Client: The target is a YCII-related domain-containing protein from an uncultured Thermomicrobiales bacterium: MVLLMEARPSSRIGQDKEGVIGMALFAVVLEFSNDTERRGEVRPAHRQYLATLLEEGKLQQSGPFTDDTGALLIYDAADIAEVQEILSNDPYTPAGIIVGATIKEWNVVISRLEDKDKRP
The starting minibinder is: SLYPDAGALSEAEKEELYQLFFKNSFVFLAYMKAFLKLVESGDPDDQARAEDYRRFFRDMFERYGDDERKMESLFSLVSEEEKREFFRLVYR

Computed backbone of the complex, before any changes:
């Protein structure tokens, strides 16, 4: 792994030669502004950002609520500060689309997808 | 641009954005980073936008700078070094 310029340096990883910083899952409920036209204009950039996070293993699932009021995202992060850093880099943030965020660390106790075999 | 023109914000719009900063510190972090980029730019239009953001931030601190809880929340994602540089550039 290259120690290049992640938005936050990998100081958590580099702080402990032997230690493994435990990753946790965070459920994030976003509230969207009512400006649906603006949200649609920014959506391609937002989705590209989410695709990058998915590729990096930082996003597990994401989708808007069916009533179009917001979205649920499941992040894989070291702590809440990292989740907030990820949100700060989301194109929706400076565009004023995200007007609320509830962030909760959670444990998956029961899951249909817990051991889904996606690996060959 | 994804960022609003700070010079064109109404008083109500400014107050809404300040409220978002205090409620969701990641919003402030995004705007702080964008402001710092404008300051470093060689483009005259970016320098004009940076000056509008200076006034916008100064107004926020004049109004809320004595509220210790809000200020602690606002800078919760910002190092002391970044905070010092930000203030230096806002009050330049």
């Amino acid at each position: 792994m290259v120690l290049l310029m992640e938005a936050r340096p990998s100081s958590r990883i580099g702080q402990d030669k032997e230690g493994v910083i435990g990753m946790a899952l965070f459920a994030v409920v976003l509230e969207f502004s009512n400006d649906t036209e603006r949200r649609g204009e920014v959506r391609p950039a937002h989705r590209q950002y989410l695709a990058t996070l998915l590729e990096e293993g930082k996003l597990q699932q994401s989708g808007p609520f069916t009533d179009d009021t917001g979205a649920l995202l499941i992040y894989d992060a070291a702590d809440i500060a990292e989740v907030q850093e990820i949100l700060s880099n989301d194109p929706y943030t400076p565009a004023g689309i995200i007007v609320g965020a509830t962030i909760k660390e959670w444990n998956v106790v029961i899951s249909r997808l817990e051991d889904k075999d996606k690996r060959p | 641009s994804l960022y609003p023109d700070a010079g064109a914000l109404s008083e109500a719009e400014k107050e809404e954005l300040y409220q978002l900063f205090f409620k969701n510190s990641f919003v402030f972090l995004a705007y702080m980073k964008a402001f710092l980029k404008l300051v470093e730019s060689g483009d005259p239009d970016d320098q004009a936008r940076a000056e509008d953001y200076r006034r916008f931030f100064r107004d926020m601190f004049e109004r809320y700078g004595d509220d210790e809880r809000k200020m602690e929340s606002l800078f919760s994602l910002v190092s002391e070094e970044e905070k010092r540089e930000f203030f230096r550039l806002v009050y330049r």

Consultant: Every structure and outcome here is a computed prediction, with no laboratory measurement behind it.

Client: What happens with Asn24 to Tyr and Phe26 to Tyr in the binder?

Consultant: Predicted affinity falls. Tyr24, in a loop, gains packing against target Gly100 and Ala101 and a hydrogen bond to the latter's backbone. But the pose shifts, and Tyr26 in helix 2 loses target Ile98. Its hydroxyl may suit that largely nonpolar patch poorly, though either substitution could be responsible. The starting design remains the incumbent.

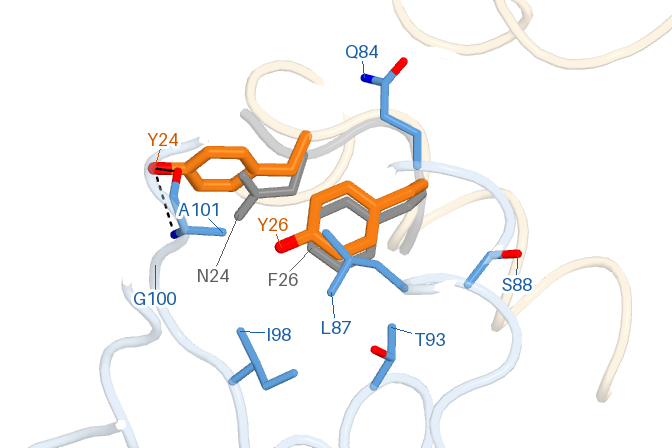
Phe26 to Tyr and Asn24 to Tyr near target Ile98, Gly100 and Ala101, with old side chains gray, new ones orange and target residues blue. Each close-up shows one of several predicted models, with close polar atoms joined by dashes; the text goes by what most predictions agree on, which may be fewer bonds.

Client: And Leu29 to Phe with Val78 to Met?

Consultant: This mutant is expected to reduce affinity. Position 29 trades target Ser88 for Gln84, while position 78 has no lasting contact either way. As the pose moves, binder Val27 leaves target Thr93, and Lys37 replaces Lys33 in bonding to target Asn89. The bulkier ring may displace helix 2.

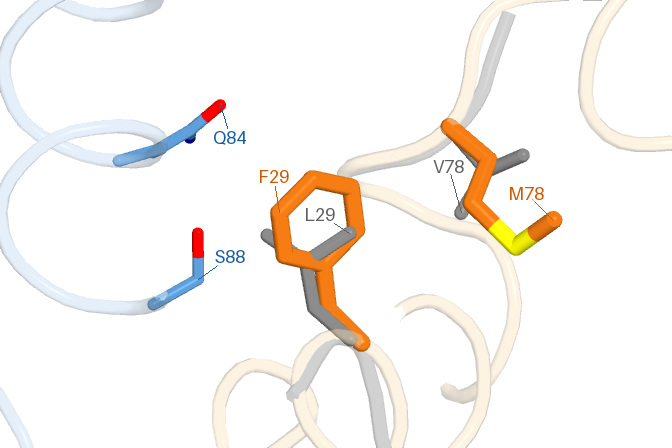
Leu29 to Phe and Val78 to Met with target Gln84 and Ser88, the old binder overlaid on the new pose.

Client: What about Phe26 to Leu with Tyr31 to His?

Consultant: Predicted binding drops sharply, and no reliable pose emerges. Phe26 lies against target Gln84, Leu87, Ser88, Thr93, Ile98 and Ala101, while Tyr31 covers target Pro94 and hydrogen bonds to its backbone. Smaller side chains probably leave these surfaces underfilled.

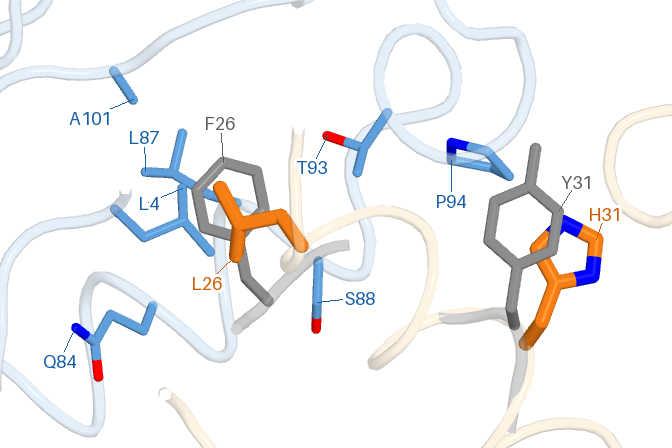
Phe26 to Leu and Tyr31 to His around target Leu87, Thr93 and Pro94.

Client: How does Ala30 to Ile fare alone?

Consultant: It is predicted to diminish binding greatly, leaving the binder's placement uncertain. Ala30 sits against target Ser88. A methyl group lets the helices approach closely, and branched isoleucine probably needs more room than there is.

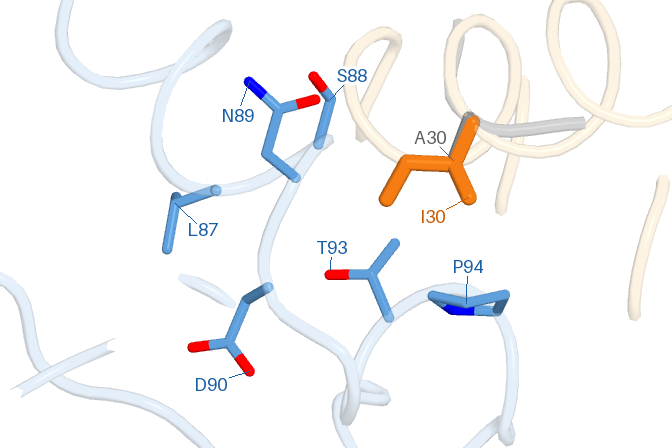
Ala30 to Ile near target Ser88, Thr93 and Pro94, overlaid on the incumbent's pose.

Client: Suppose we make Leu2 to Glu and Tyr3 to Glu?

Consultant: Predicted affinity falls steeply, without a dependable pose. In the N-terminal loop, Leu2 touches target Val42, Pro91 and Pro94, and Tyr3 also rests on Pro94. Carboxylates are likely poor partners for such nonpolar surfaces.

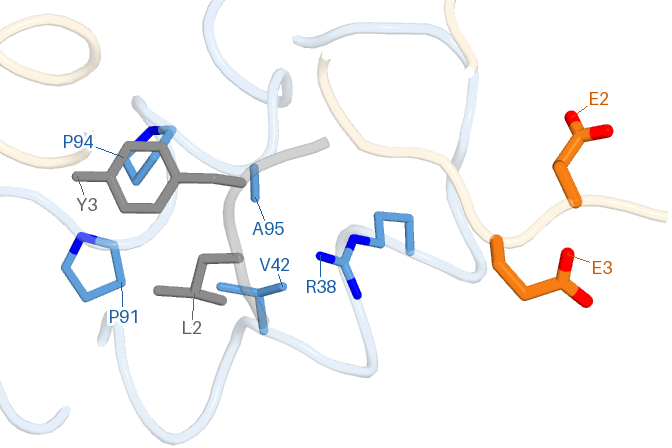
Leu2 to Glu and Tyr3 to Glu near target Val42 and Pro94, overlaid on the incumbent's pose.

Client: And Leu2 to Trp with Tyr3 to Met?

Consultant: That too is expected to reduce affinity greatly, and the pose is unresolved. Both replacements are hydrophobic, so greasiness alone seems insufficient. Shape may matter, whether leucine's fit beside target Val42 or tyrosine's flat ring against Pro94.

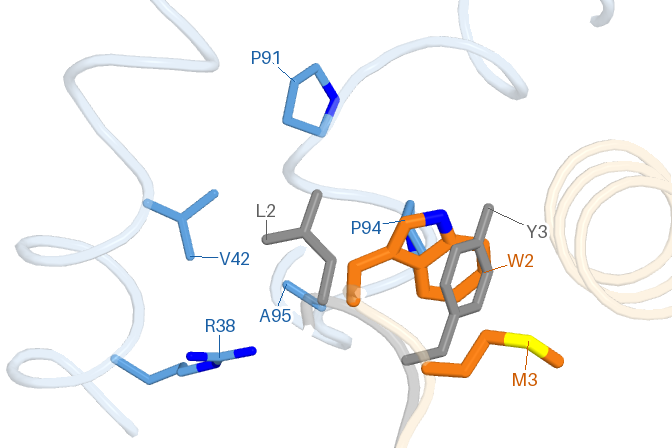
Leu2 to Trp and Tyr3 to Met near target Val42 and Pro94, overlaid on the incumbent's pose.

Client: What of Tyr3 to Asp with Glu82 to Gln?

Consultant: Predicted binding weakens severely, with no trustworthy arrangement. Glu82, in helix 5, has no regular target partner, so suspicion falls on losing the Tyr3 ring from target Pro94. That fits the other replacements at position 3, though none isolates it.

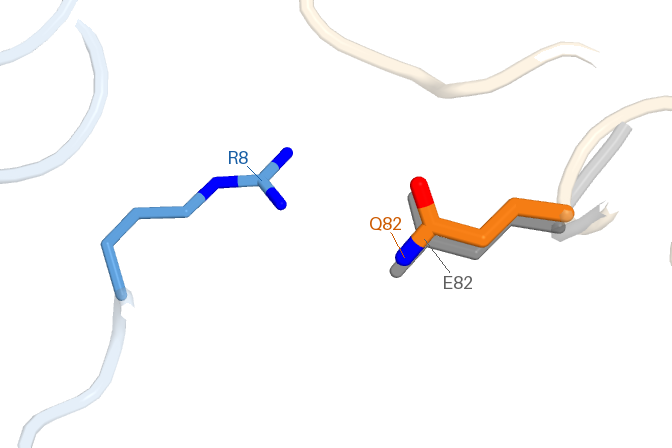
Glu82 to Gln with target Arg8, overlaid on the incumbent's pose.

Client: How about Ser1 to Asp and Lys33 to Glu?

Consultant: The pair is predicted to diminish binding heavily, and the binder finds no clear position. Ser1 bonds to target Arg38 through its backbone, which aspartate could also do. Lys33 forms a salt bridge with target Glu85 and a hydrogen bond with Asn89, so reversing its charge plausibly introduces repulsion.

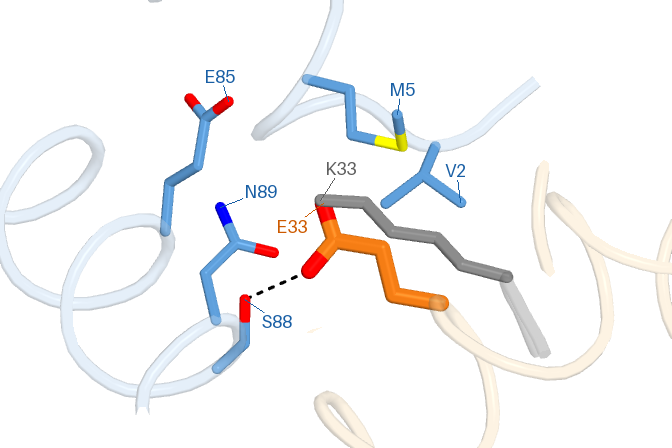
Lys33 to Glu near target Glu85, Ser88 and Asn89.

Client: Then Leu29 to Ile with Leu77 to Lys?

Consultant: Predicted affinity plunges, and the pose becomes unreliable. Leu29 lies against target Ser88, and Leu77, in a loop, against target Gln84. Isoleucine's branching near the backbone may fit helix 2 poorly, or lysine's charge may spoil the neighboring packing.

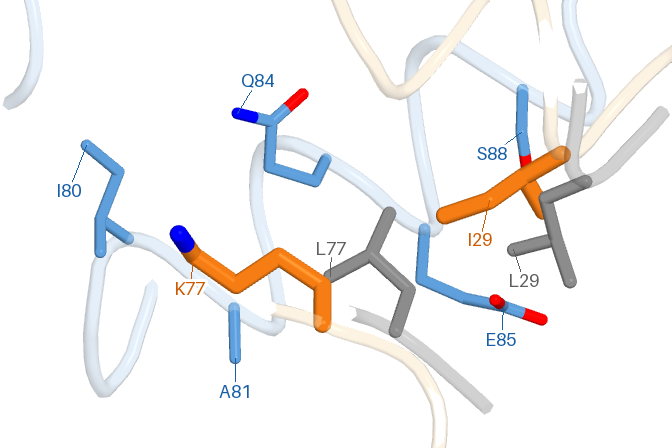
Leu77 to Lys and Leu29 to Ile near target Gln84 and Ser88.

Client: What do Leu20 to Trp and Tyr31 to Met do?

Consultant: They are expected to reduce affinity greatly, with no convincing pose. Leu20, in helix 1, meets Val99 on the target's strand, where tryptophan may be too bulky. Methionine lacks both the ring and the hydroxyl that Tyr31 offers target Pro94.

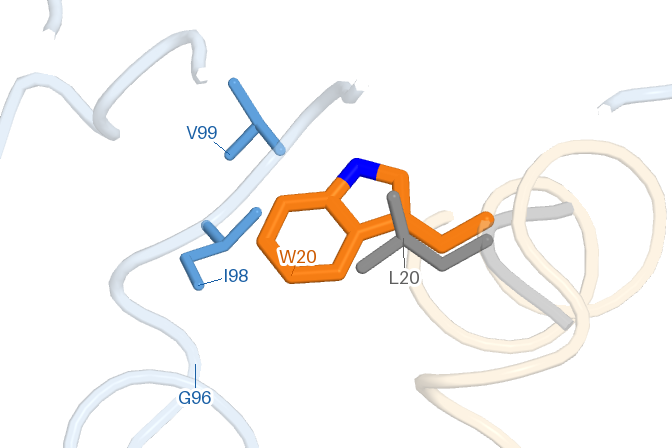
Leu20 to Trp near target Gly96, Ile98 and Val99.

Client: And Val27 to Asn by itself?

Consultant: Predicted binding falls dramatically, and no pose is dependable. Val27 nestles against target Thr93. A polar amide there probably gives up nonpolar packing and sheds water without finding a compensating hydrogen bond.

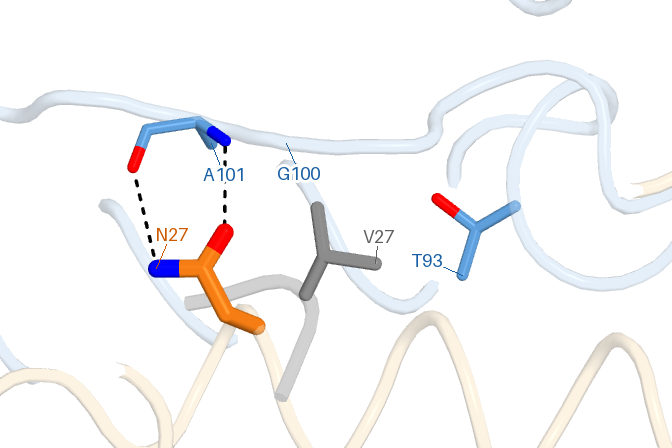
Val27 to Asn near target Thr93, Gly100 and Ala101.

Client: What about Lys23 to Phe with Val27 to Met?

Consultant: Again predicted affinity falls a long way, leaving the pose undetermined. Lys23 only grazes target Val99 and Gly100. Methionine keeps position 27 nonpolar but lengthens it, so the space at target Thr93 may need valine's compact shape. The new phenylalanine could also contribute.

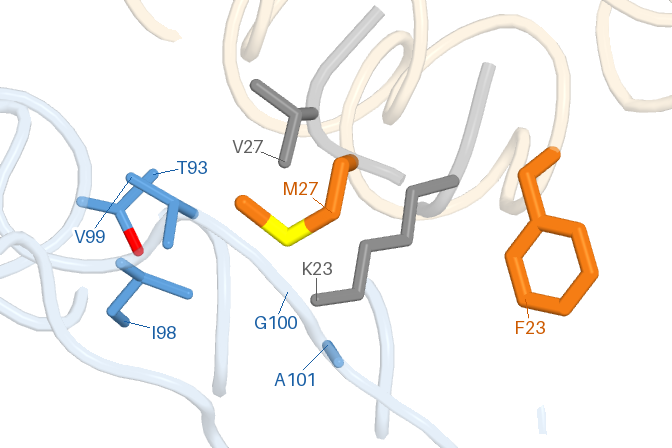
Val27 to Met and Lys23 to Phe near target Thr93, Val99 and Gly100.

Client: How do Glu13 to Gln and Phe26 to Trp turn out?

Consultant: They are predicted to boost binding greatly, and this mutant becomes the incumbent. Position 13 makes no lasting target contact. Trp26 keeps the phenylalanine's partners except Ser88, and its broader ring plausibly fills the patch better, though it isn't tested alone. In the shifted pose, binder Tyr3 bonds through its backbone to target Arg38 and Pro4 meets target Pro94 and Ala95, while Tyr31 loses its hydrogen bond to Pro94.

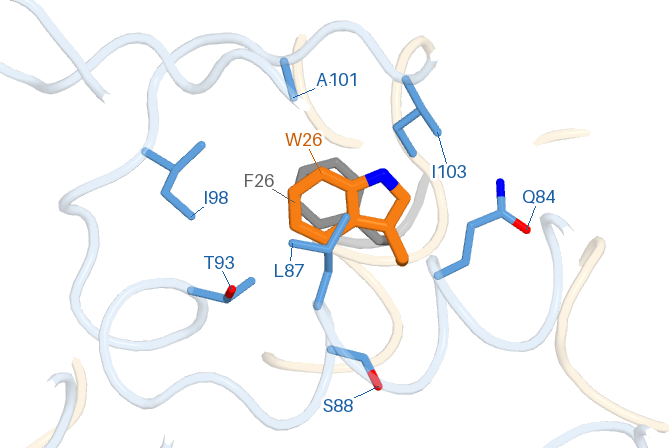
Phe26 to Trp among target Gln84, Leu87, Thr93, Ile98 and Ala101.

Client: On that incumbent, what about Ala30 to Val with Glu81 to Asp?

Consultant: Predicted affinity drops sharply. Val30 touches target Ser88, Thr93 and Pro94, as alanine now does, but the pose moves. Despite new contacts along the target's strand, Trp26 loses target Ile98 and Ala101, and Val27 loses Thr93. Extra bulk may lever helix 2 away, echoing isoleucine. Asp81 also gives up glutamate's contact with target Leu3.

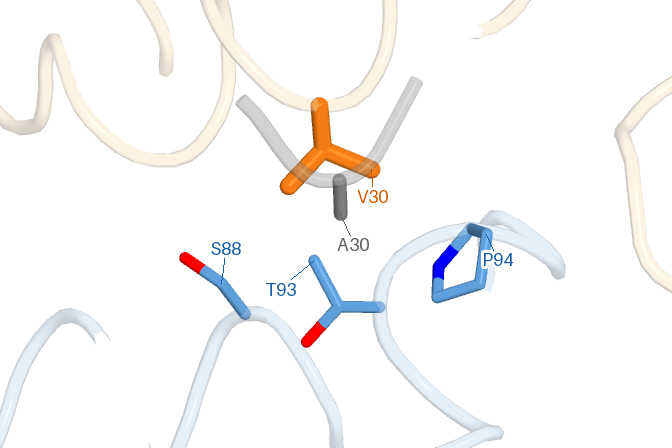
Ala30 to Val against target Ser88, Thr93 and Pro94.

Client: And Glu16 to Asp?

Consultant: It is expected to enhance affinity and is carried forward in the new incumbent. Neither side chain at this helix 1 position steadily touches the target, so the contacts don't explain the gain.

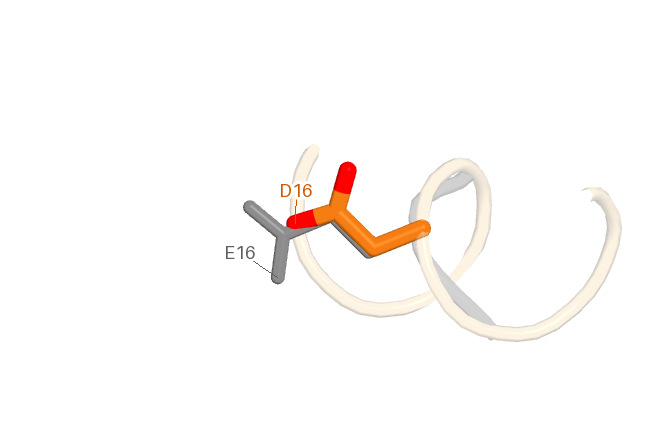
Glu16 to Asp, with no target residue near enough to draw.

Client: What comes of Leu20 to Phe with Tyr31 to Thr?

Consultant: This mutant is predicted to diminish binding greatly. Phe20 reaches beyond target Val99 to Ile98 and Gly100. Thr31, however, loses tyrosine's packing on target Pro94 and its hydrogen bond, in this incumbent to the Gly96 backbone. Binder Ser1 and Lys33 lose hydrogen bonds too. The added strand contact apparently cannot make up for these losses.

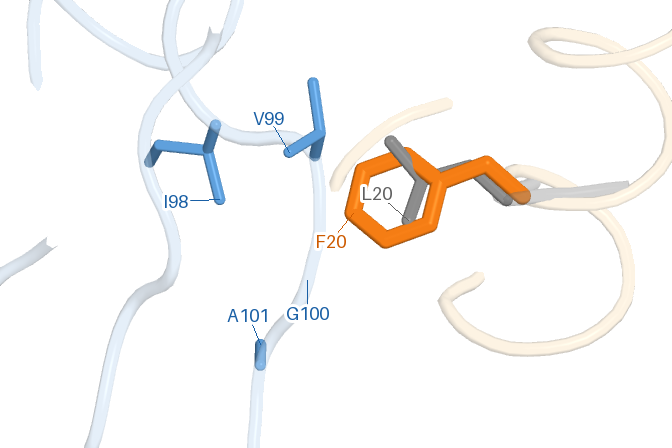
Leu20 to Phe beside target Ile98, Val99 and Gly100.

Client: And Pro4 to Ala with Leu77 to Phe?

Consultant: Predicted affinity rises, and both join the incumbent. Unlike proline, alanine has a backbone NH, which may explain its new backbone hydrogen bond with target Pro94. It also retains contact with Ala95. Phe77 rests on target Gln84 as leucine does. Trp26 regains target Ser88, while Lys33 loses its salt bridge to Glu85 and a hydrogen bond to Ser88. Either substitution could supply the gain.

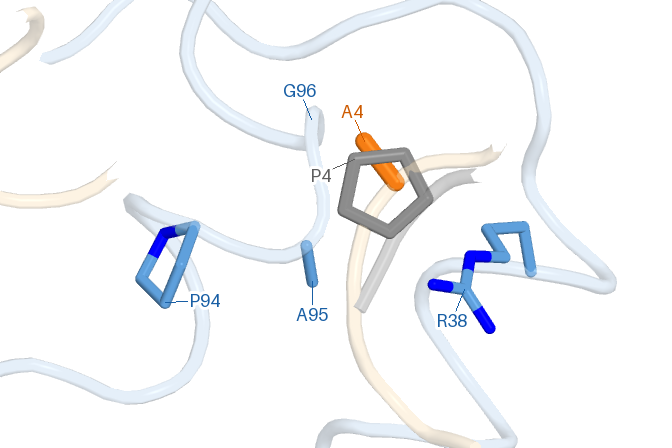
Pro4 to Ala near target Arg38, Pro94 and Ala95.

Client: What about Leu2 to Asp with Ala30 to Gln?

Consultant: The pair is expected to reduce affinity severely, with no credible pose. Leu2 now bonds to target Arg38 through its backbone, which aspartate could in principle preserve. Glutamine probably crowds the tight space against target Ser88, Thr93 and Pro94, though the effects can't be separated.

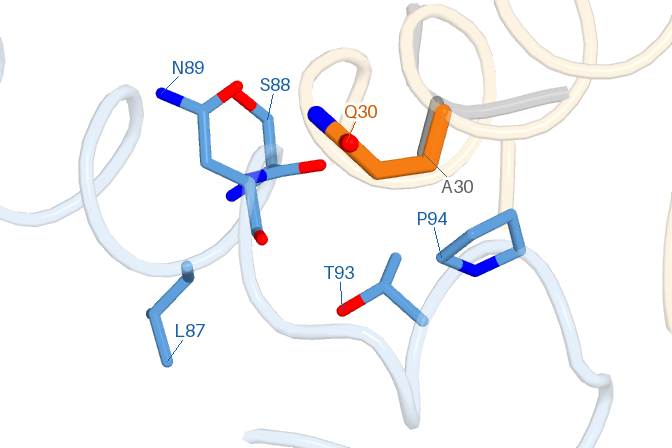
Ala30 to Gln near target Ser88, Thr93 and Pro94, overlaid on the incumbent's pose.

Client: Which design is best overall?

Consultant: The one carrying Pro4 to Ala, Glu13 to Gln, Glu16 to Asp, Phe26 to Trp and Leu77 to Phe. It has a confidently modelled interface and is predicted to bind far better than the start: SLYADAGALSEAQKEDLYQLFFKNSWVFLAYMKAFLKLVESGDPDDQARAEDYRRFFRDMFERYGDDERKMESLFSFVSEEEKREFFRLVYR

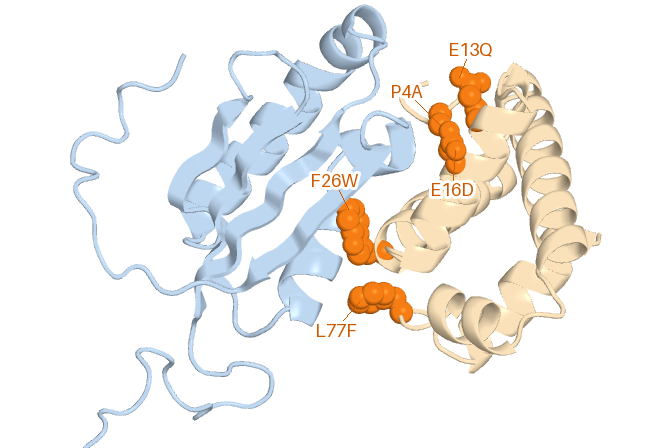
The final complex, target pale blue and binder pale orange, with side chains that differ from the start as orange spheres.

Client: So what does this target want from a binder?

Consultant: The predictions favor a large aromatic at binder position 26, with tryptophan in the best design, spanning the target's helical Leu87 and Thr93 and nearby Ile98 and Ala101. Beside it they favor compact Val27 on target Thr93, small Ala30 against Ser88, and Tyr31 on Pro94. The N-terminal loop does best with Leu2, aromatic Tyr3 and Ala4, offering backbone hydrogen bonds to target Arg38 and Pro94. Nonpolar Leu20 and Phe77 flank the site at target Val99 and Gln84.

They disfavor enlarging position 30 and making 27 polar. With less certainty, because those substitutions come in pairs, they also disfavor losing the ring at 3, 26 or 31, replacing Leu29, and placing acidic residues at 2, 3 or 33.